# Reading an antibody interface with a human NTR domain

The starting design is an antibody Fv modelled against the NTR domain of human WAP, Kazal, immunoglobulin, Kunitz and NTR domain-containing protein 2. All structures and binding outcomes here come from computation, not measurement.

Target sequence: CRACKPRQKLVTSFCRSDFVILGRVSELTEEPDSGRALVTVDEVLKDEKMGLKFLGQEPLEVTLLHVDWACPCPNVTVSEMPLIIMGEVDGGMAMLRPDSFVGASSARRVRKLREVMHKKTC

Starting design: VH: EVQLVESGAEVKKPGSSVKVSCKASGGSFRESLISWVRQAPGQGLEWMGRILPLGGNLRYAQKFQGRVTITADESTSTAYMELSSLRSEDTAVYYCARRNGDGSGSLFEYWGQGTTVTVSS VL: QSALTQPASVSGSLGQSVTISCTGTSSFKLKKTYVSWYQQHPGKAPNLMIYDSNRQSGVSNRFSGSKSGNTASLTISGLQAEDEADYYCSSYKAFVGYVFGGGTKLTVL

In silico complex, binder last:
């Protein structure tokens, strides 16, 4: 397997995505050519379509589109590791594509995204 | 004061549909989660789904996917639940329940009085 | 059959304490989700009592909620006649949605 890479850099992915959250994957179900993940949402960095900030502590169900489970991209696993998860919204449902950004939520990455959000440099 | 007032009792034949309304007052309707929960006679509670009127964010219980439609009308502060292809086992009291948008509490913080739906041939 | 298991009934005498359990199945992990508790008197809508460990406004401090392992518990101390009711727990199950327990009838002797 080759490592998964987003097509775009951190900031470009942020600007293109419908939602961006900090979260942890608590459950994952593999399906033929797709999957479903349950995400404990720690923070919402971007979202104008789903109203995530009004859903309280409801976990986010995310559909993984076009997944090859022999070599999954994005490489999403059940873990307590905090992640930056960027994706699209279709029909009110959160979706991740193989080229969606999923990565460790380092302090540096999160700070960069907050600066982009505050300064609206998309 | 938060209040939820549901539509009146209904008697339906098998195979038909029912649409129950839930008029909300108090707080911000568009930022509140509205759920539907039913209870068959002598049975427990069963969540059917919920909607956030802001943006129309929906979730249906897996059991009811394909038979239930939940909608909201911000102009009248009213949520609706429509259940299709009714069967006798759908006979139940149908409750709406609400969580205000600025609350951090349960999805079922406030409850309507319930609407009795009887399905009989 | 509910994925949250509650005893069908419990009983206690006036002034005593009673605990009602709510246990998830092996596929329903309560540790990372919130559990809530509802009281329902005959002919009336349910009423929220506890969300996780927090009492709803207006609920007596005789009611408390706790969770250990895969079991949530509602404890009612100083039992009074009006506590006689059905009690339901609820939590979120992945890819299913919100689930209620089967309910527990509390009898005050």
């Amino acid at each position: 397997c080759r490592a998964c890479k987003p097509r775009q850099k951190l900031v470009t992915s942020f600007c293109r995505s419908d939602f961006v959250i900090l979260g942890r994957v608590s459950e994952l179900t593999e399906e033929p050519d797709s999957g479903r993940a349950l995400v404990t949402v720690d923070e919402v960095l971007k979202d104008e379509k789903m109203g995530l900030k009004f859903l309280g502590q409801e976990p986010l169900e995310v559909t993984l589109l076009h997944v090859d489970w022999a070599c999954p991209c994005p490489n999403v696993t059940v873990s307590e590791m905090p992640l930056i998860i960027m994706g699209e919204v279709d029909g009110g449902m959160a979706m991740l594509r193989p080229d969606s950004f999923v990565g460790a939520s380092s302090a540096r990455r999160v700070r960069k995204l907050r600066e982009v959000m505050h300064k609206k440099t998309c | 004061e938060v209040q939820l007032v549901e539509s009146g009792a209904e008697v339906k034949k098998p195979g038909s549909s029912v649409k129950v309304s839930c008029k909300a007052s108090g707080g911000s309707f568009r930022e509140s989660l509205i759920s539907w929960v039913r209870q068959a006679p002598g049975q427990g509670l069963e969540w059917m789904g919920r909607i956030l009127p802001l943006g129309g964010n929906l979730r249906y219980a897996q059991k009811f996917q394909g038979r239930v439609t939940i909608t909201a009308d911000e102009s009248t502060s009213t949520a609706y639940m429509e259940l299709s292809s009714l069967r006798s086992e759908d006979t139940a009291v149908y409750y709406c329940a609400r969580r205000n948008g600025d609350g951090s509490g349960s999805l079922f913080e406030y409850w309507g009085q319930g609407t009795t739906v009887t399905v009989s041939s | 059959q509910s994925a949250l298991t509650q005893p069908a009934s419990v009983s206690g005498s006036l002034g005593q304490s009673v605990t009602i359990s709510c246990t998830g199945t092996s596929s329903f992990k309560l540790k990372k989700t919130y559990v809530s508790w509802y009281q329902q008197h005959p002919g009336k809508a349910p009423n929220l009592m506890i969300y996780d460990s927090n009492r709803q406004s207006g609920v007596s401090n005789r009611f408390s909620g706790s969770k250990s392992g895969n079991t949530a518990s509602l404890t009612i101390s100083g039992l009074q006649a009006e506590d006689e009711a059905d009690y339901y727990c609820s939590s979120y199950k992945a890819f299913v949605g919100y689930v209620f327990g089967g309910g527990t009838k509390l009898t005050v002797l």

Binder residues are marked HC (heavy chain) or LC (light chain), and unmarked residues belong to the target. Numbering is sequential along each chain and follows no antibody scheme.

The heavy chain covers a short target helix: HC E31, HC L52 and HC L54 lie against F54, while HC L33, HC L52 and HC R99 meet L55. HC N57 and HC R99 hydrogen-bond to the backbone of M50 and F54, respectively, and HC R50 forms a salt bridge with E58. The light chain's CDR-L3 reaches the strands, with LC A94 on L38 and both LC Y92 and LC F95 hydrogen-bonded to E61.

Each variant is compared with the template, the best design so far.

## 1. What do HC L54I, LC Q56L and LC A94H do together?

Predicted affinity is about the same, and the template stays. HC I54 still meets F54, and LC position 56 has no stable contact either way. LC H94 keeps alanine's contact with L38, leaves E27, and adds P59 and a hydrogen bond to E61. The pose shifts, however, and lost interactions, including the salt bridge from HC R50 to E58, may offset the gains.

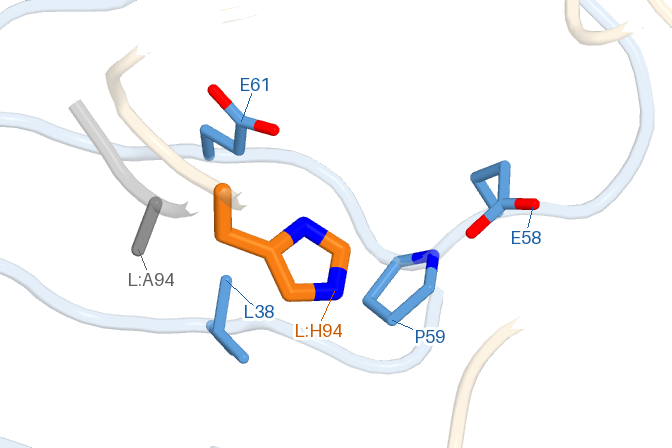
LC A94H near L38, P59 and E61, with the old binder overlaid on the new pose, the old side chain gray, the new one orange and target residues blue. Each close-up shows one of several predicted models, with close polar atoms joined by dashes; the description keeps to bonds found in a majority of the models.

## 2. How does LC Y51Q fare?

It makes little difference to the calculation and is not kept. Tyrosine and glutamine at this framework position both only graze Q57. LC Y34 loses its hydrogen bond to Q57 at no evident cost.

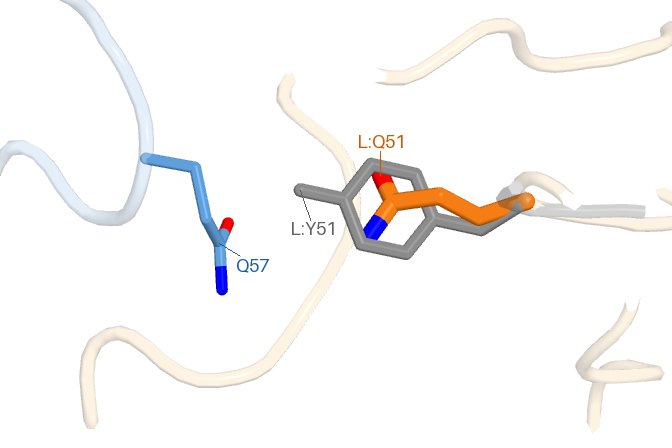
LC Y51Q beside target Q57.

## 3. What is the effect of HC R59N?

The substitution is computed to be unfavorable. Arginine only brushes E61, whereas the shorter asparagine hydrogen-bonds to E58. Elsewhere, HC N57 trades its backbone partner M50 for G92, LC Y92 loses its bond to E61, and LC A94 leaves L38. These rearrangements may outweigh the new bond.

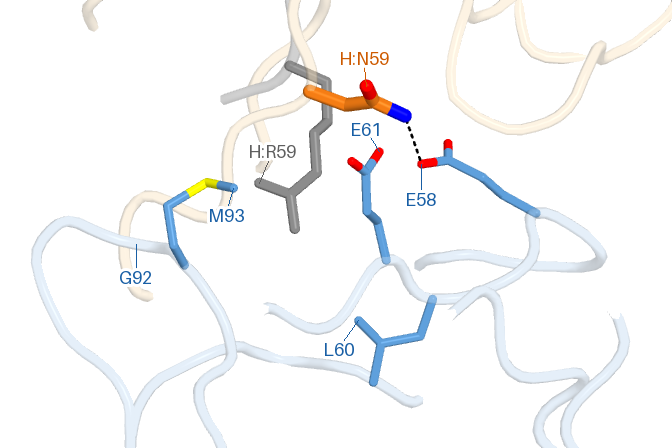
HC R59N with target E58, E61 and M93.

## 4. What follows from combining HC R50H, HC R59L and HC R99V?

Predicted affinity is far lower. In the template, these arginines respectively pair with E58, graze E61 and bond to the F54 backbone. The variant cannot be placed reliably, so its contacts are unknown. Removing three positive charges near an acidic patch is a plausible cause, but no single substitution can be blamed.

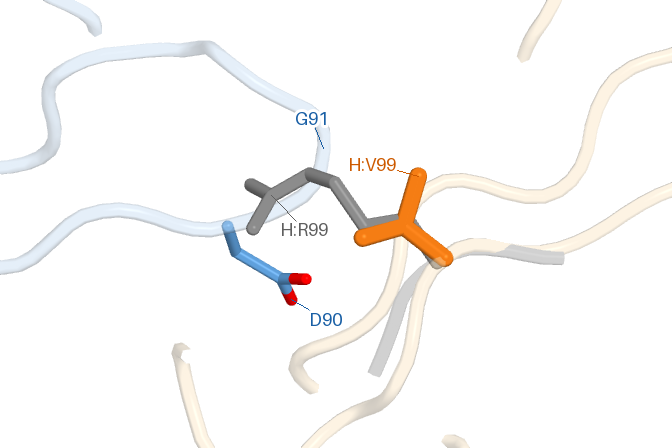
HC R99V with target D90 and G91, the old binder overlaid on the new pose.

## 5. How do HC L54I, HC G55A and LC A94H fare as a set?

They are favored by the calculation, and the variant becomes the template. HC I54 stays on F54, while HC A55 puts a methyl group against M50, where glycine had no lasting contact. LC H94 reaches beyond alanine to cover L38, P59 and E61, its ring offering both packing surface and a hydrogen bond to E61.

Variant 1 shares two of these substitutions without benefit, which points toward HC G55A. It also carries LC Q56L, so the comparison is only suggestive.

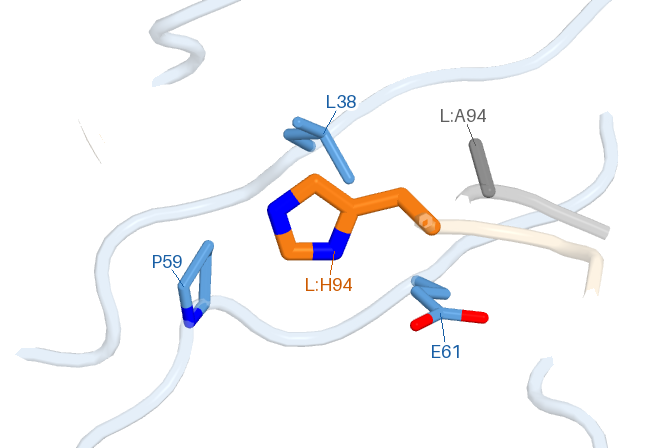
LC A94H with target L38, P59 and E61, the old binder overlaid on the new pose.

## 6. What happens with HC E31D, HC L33Y and HC I54L?

This combination is expected to hurt greatly. All three original residues rest on F54 or L55, and no dependable pose emerges once they change. Leucine at HC position 54 is accommodated in the starting design, so crowding by the tyrosine or the shorter reach of aspartate seems a likelier cause.

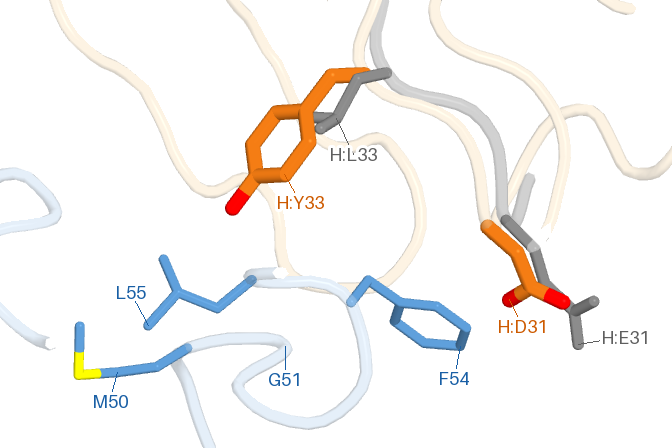
HC L33Y and HC E31D with target M50, G51, F54 and L55.

## 7. Where do HC G103Y, HC L107Y and LC H94A lead?

Predicted affinity is lower. HC G103 only skims the target, whereas HC Y103 forms backbone hydrogen bonds with G56 and Q57. HC position 107 has no stable contact before or after. LC A94 keeps L38 but gives up histidine's contacts with P59 and E61, and LC F95 loses its bond to E61 too. The reduced contact around E61 may be responsible, though the three effects are not separated.

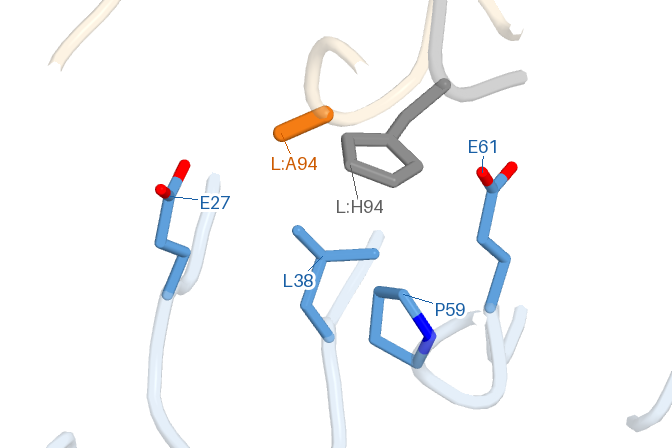
LC H94A among target E27, L38, P59 and E61.

## 8. What does HC R99F do?

It is probably disfavored by the calculation, and the template stands. This CDR-H3 arginine hydrogen-bonds to the backbone of F54 and L55, while phenylalanine finds no steady partner. LC H94 also loses its bond to E61. A rigid ring may fit awkwardly here and disturb other contacts, but that reading is tentative.

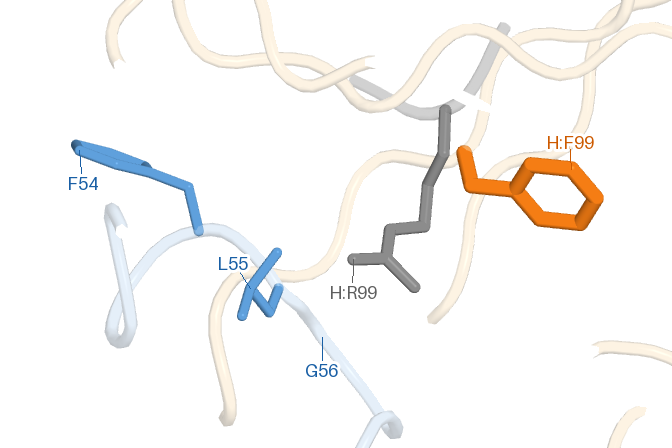
HC R99F beside target F54, L55 and G56.

## 9. How does HC S106Y compare with the template?

Predicted affinity is higher, and the substitution is carried forward. Serine at this CDR-H3 position makes no lasting contact, but tyrosine lies against E58. The larger side chain probably spans a gap to the target loop and adds packing surface.

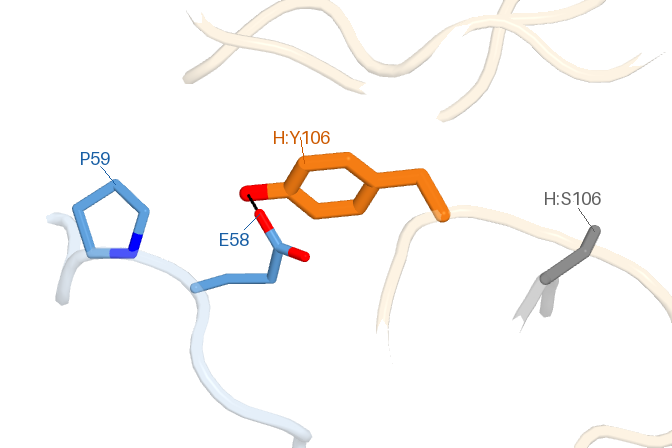
HC S106Y with target E58 and P59, the old binder overlaid on the new pose.

## 10. What comes of HC D102Q?

The substitution is computed to be roughly neutral and is not adopted. Aspartate has no stable contact, whereas glutamine touches K53 and F54 and hydrogen-bonds to the K53 backbone. Meanwhile HC R99 loses its bond to L55, so the variant may simply exchange one interaction for another.

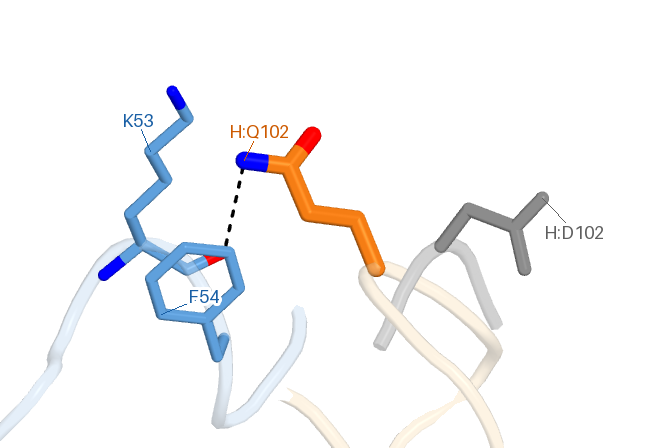
HC D102Q next to target K53 and F54.

## 11. What is the joint effect of HC R30S, HC I54L and HC Y106T?

The calculation disfavors this variant. HC position 30 has no steady contact in either form, and HC position 54 meets F54 in both. Threonine at HC position 106 loses tyrosine's packing against E58. That loss is a likely contributor, given variant 9, although the other substitutions may share the cost.

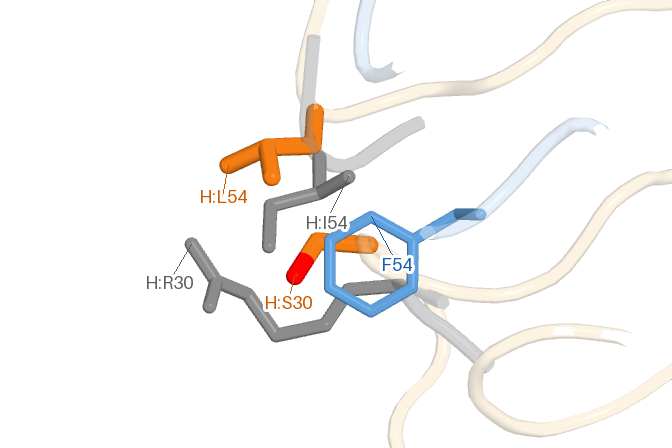
HC I54L and HC R30S with target F54.

## 12. What happens with LC F95D?

It is computed to be strongly unfavorable. Phenylalanine lies across R36, L38, E61, V62 and M93 on the target's strands, with a backbone hydrogen bond to E61. With aspartate, the model finds no trustworthy pose. The substitution probably removes a broad nonpolar anchor while bringing a negative charge close to E61.

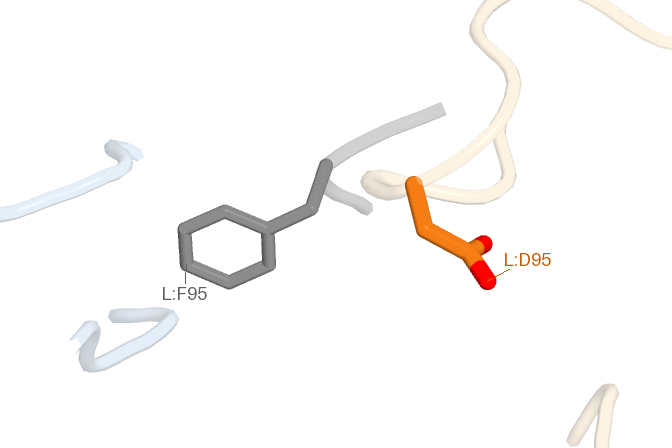
LC F95D, the old binder overlaid on the new pose, with no target residue near enough to draw.

## 13. How does HC R99V fare alone?

Predicted affinity is essentially unchanged, so the template keeps arginine. Valine makes no stable contact and forfeits the bonds to the F54 and L55 backbone, but HC G101 gains a backbone hydrogen bond with G56 that may compensate. Arginine thus appears dispensable here, and the probable cost in variant 8 may reflect phenylalanine's bulk.

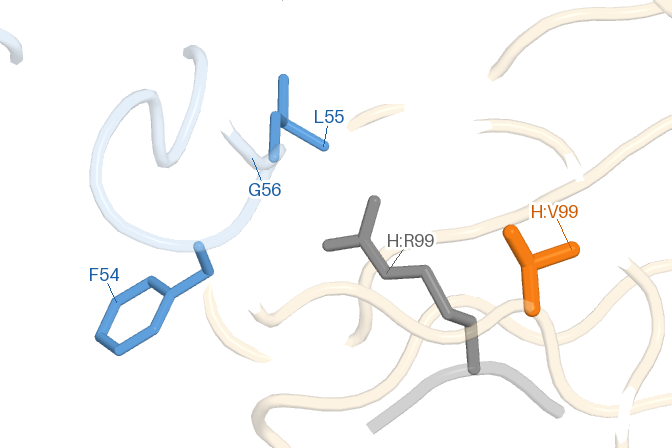
HC R99V beside target F54, L55 and G56.

## 14. What do HC N57L, HC R99Y and HC Y106E do in combination?

They are expected to hurt severely. The replaced residues bond to the M50 backbone, bond to the F54 and L55 backbone, and rest on E58, respectively. The variant's pose is too uncertain to assign new contacts. Glutamate may be repelled by E58, tyrosine may crowd the helix, and leucine cannot make asparagine's hydrogen bond, but their shares are unknown.

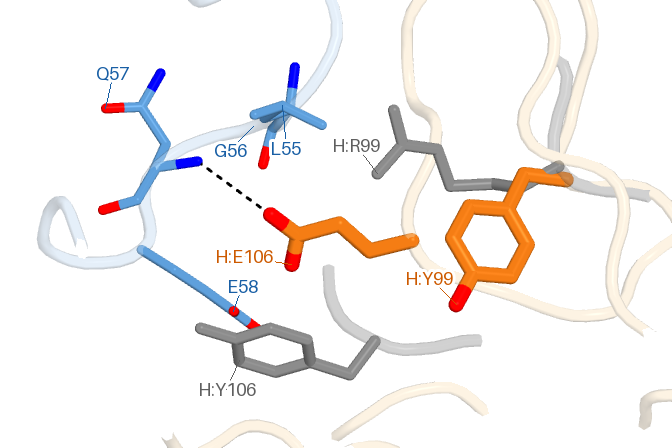
HC Y106E and HC R99Y with target L55, G56, Q57 and E58, the old binder overlaid on the new pose.

## 15. What does HC L107Y do by itself?

It is expected to help, and it joins the template. Neither leucine nor tyrosine steadily touches the target, so direct contacts do not explain the result. Nearby, HC S104 now meets G56 and the HC G105 backbone bonds to Q57, suggesting that tyrosine helps position CDR-H3. The same substitution is part of disfavored variant 7, a reminder that a group's outcome need not apply to each member.

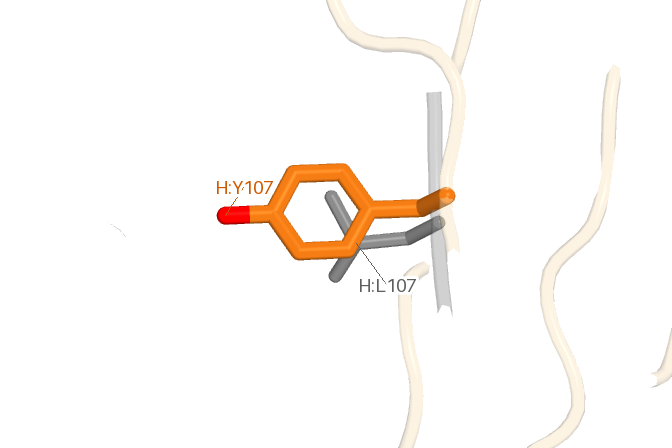
HC L107Y, with no target residue near enough to draw.

## 16. What results from HC E31I, HC A55L and LC F95E?

The calculation heavily disfavors the set. The original residues contact F54, M50 and the strand surface around E61, respectively, and the variant has no reliable placement. An acidic residue at LC position 95 echoes variant 12 and could suffice, though the heavy-chain substitutions may add to the penalty.

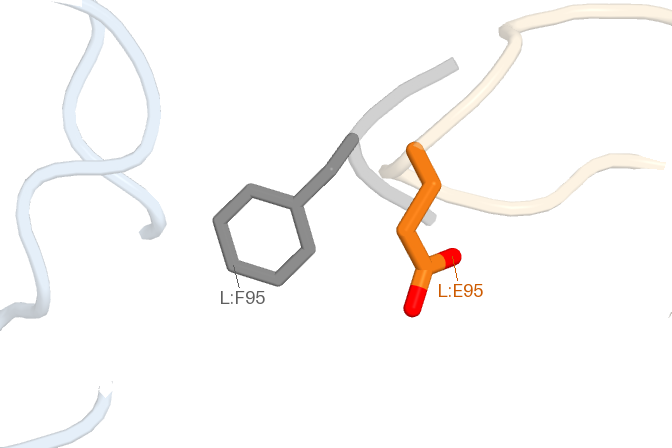
LC F95E, the old binder overlaid on the new pose, with no target residue within drawing range.

## 17. What is the effect of HC L52W?

Predicted affinity is much lower. This CDR-H2 leucine nestles against G51, F54 and L55, whereas tryptophan retains only F54. HC L33 also leaves L55, and HC N57 leaves M50. New contacts form elsewhere, but the large ring seems to disrupt a close fit around the helix.

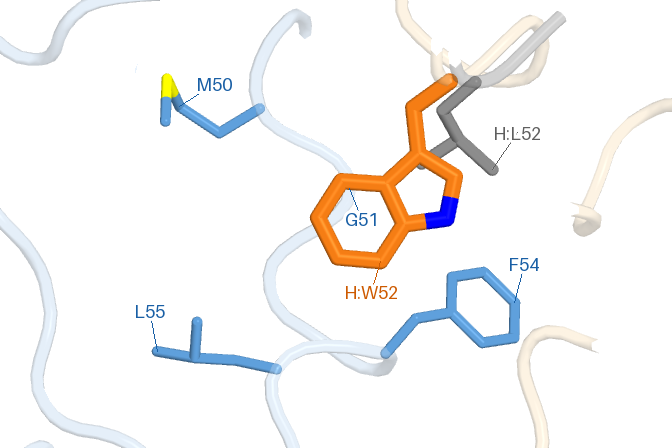
HC L52W with target M50, G51, F54 and L55.

## 18. How does HC N57L fare on its own?

The substitution is computed to be unfavorable and is not kept. Asparagine touches M50 and G92 and hydrogen-bonds to the M50 backbone. Leucine touches L55 and G92, but its side chain cannot form that bond. HC L52, HC S104 and HC G105 also lose contacts, so the polar amide may help align the wider interface.

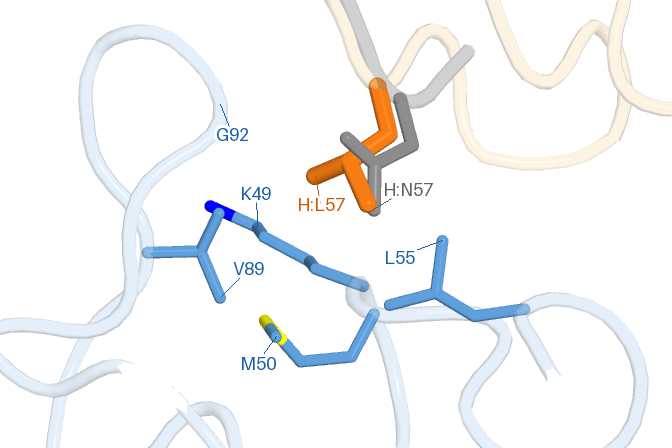
HC N57L among target M50, L55 and G92.

## The final design and what the target wants

The best design is variant 15, which carries HC L54I, HC G55A, HC S106Y, HC L107Y and LC A94H. Its predicted affinity is far higher than that of the starting design, and its interface is modelled with confidence.

Final design: VH: EVQLVESGAEVKKPGSSVKVSCKASGGSFRESLISWVRQAPGQGLEWMGRILPIAGNLRYAQKFQGRVTITADESTSTAYMELSSLRSEDTAVYYCARRNGDGSGYYFEYWGQGTTVTVSS VL: QSALTQPASVSGSLGQSVTISCTGTSSFKLKKTYVSWYQQHPGKAPNLMIYDSNRQSGVSNRFSGSKSGNTASLTISGLQAEDEADYYCSSYKHFVGYVFGGGTKLTVL

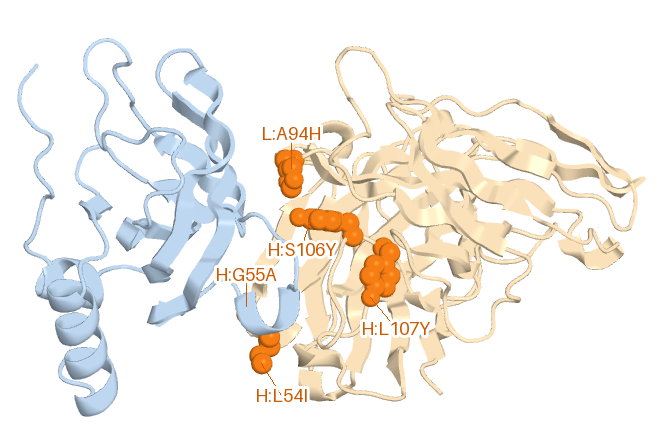
The whole final complex, with the target pale blue, the binder pale orange and side chains that differ from the start as orange spheres.

On the target's strands, the predictions favor an aromatic anchor at LC F95, spanning R36, L38, E61, V62 and M93. Polar partners surround E61: LC Y92, LC H94 and HC R59. The histidine's own contribution is never isolated.

At the F54 and L55 helix, they favor medium-sized aliphatic side chains, most clearly HC L52, supported by HC L33 and HC I54. Beside M50, the preferred design pairs a small HC A55 with a hydrogen-bonding amide at HC N57.

Along the loop from G56 to E58, they favor tyrosines at HC positions 106 and 107, the first packing directly (against Q57 in the final model) and the second probably shaping CDR-H3. HC position 99 accepts arginine or valine.

The predictions argue against an acidic residue at LC position 95, tryptophan at HC position 52, leucine at HC position 57, asparagine at HC position 59 and probably an aromatic ring at HC position 99. They also disfavor replacing HC R50, HC R59 and HC R99 all at once.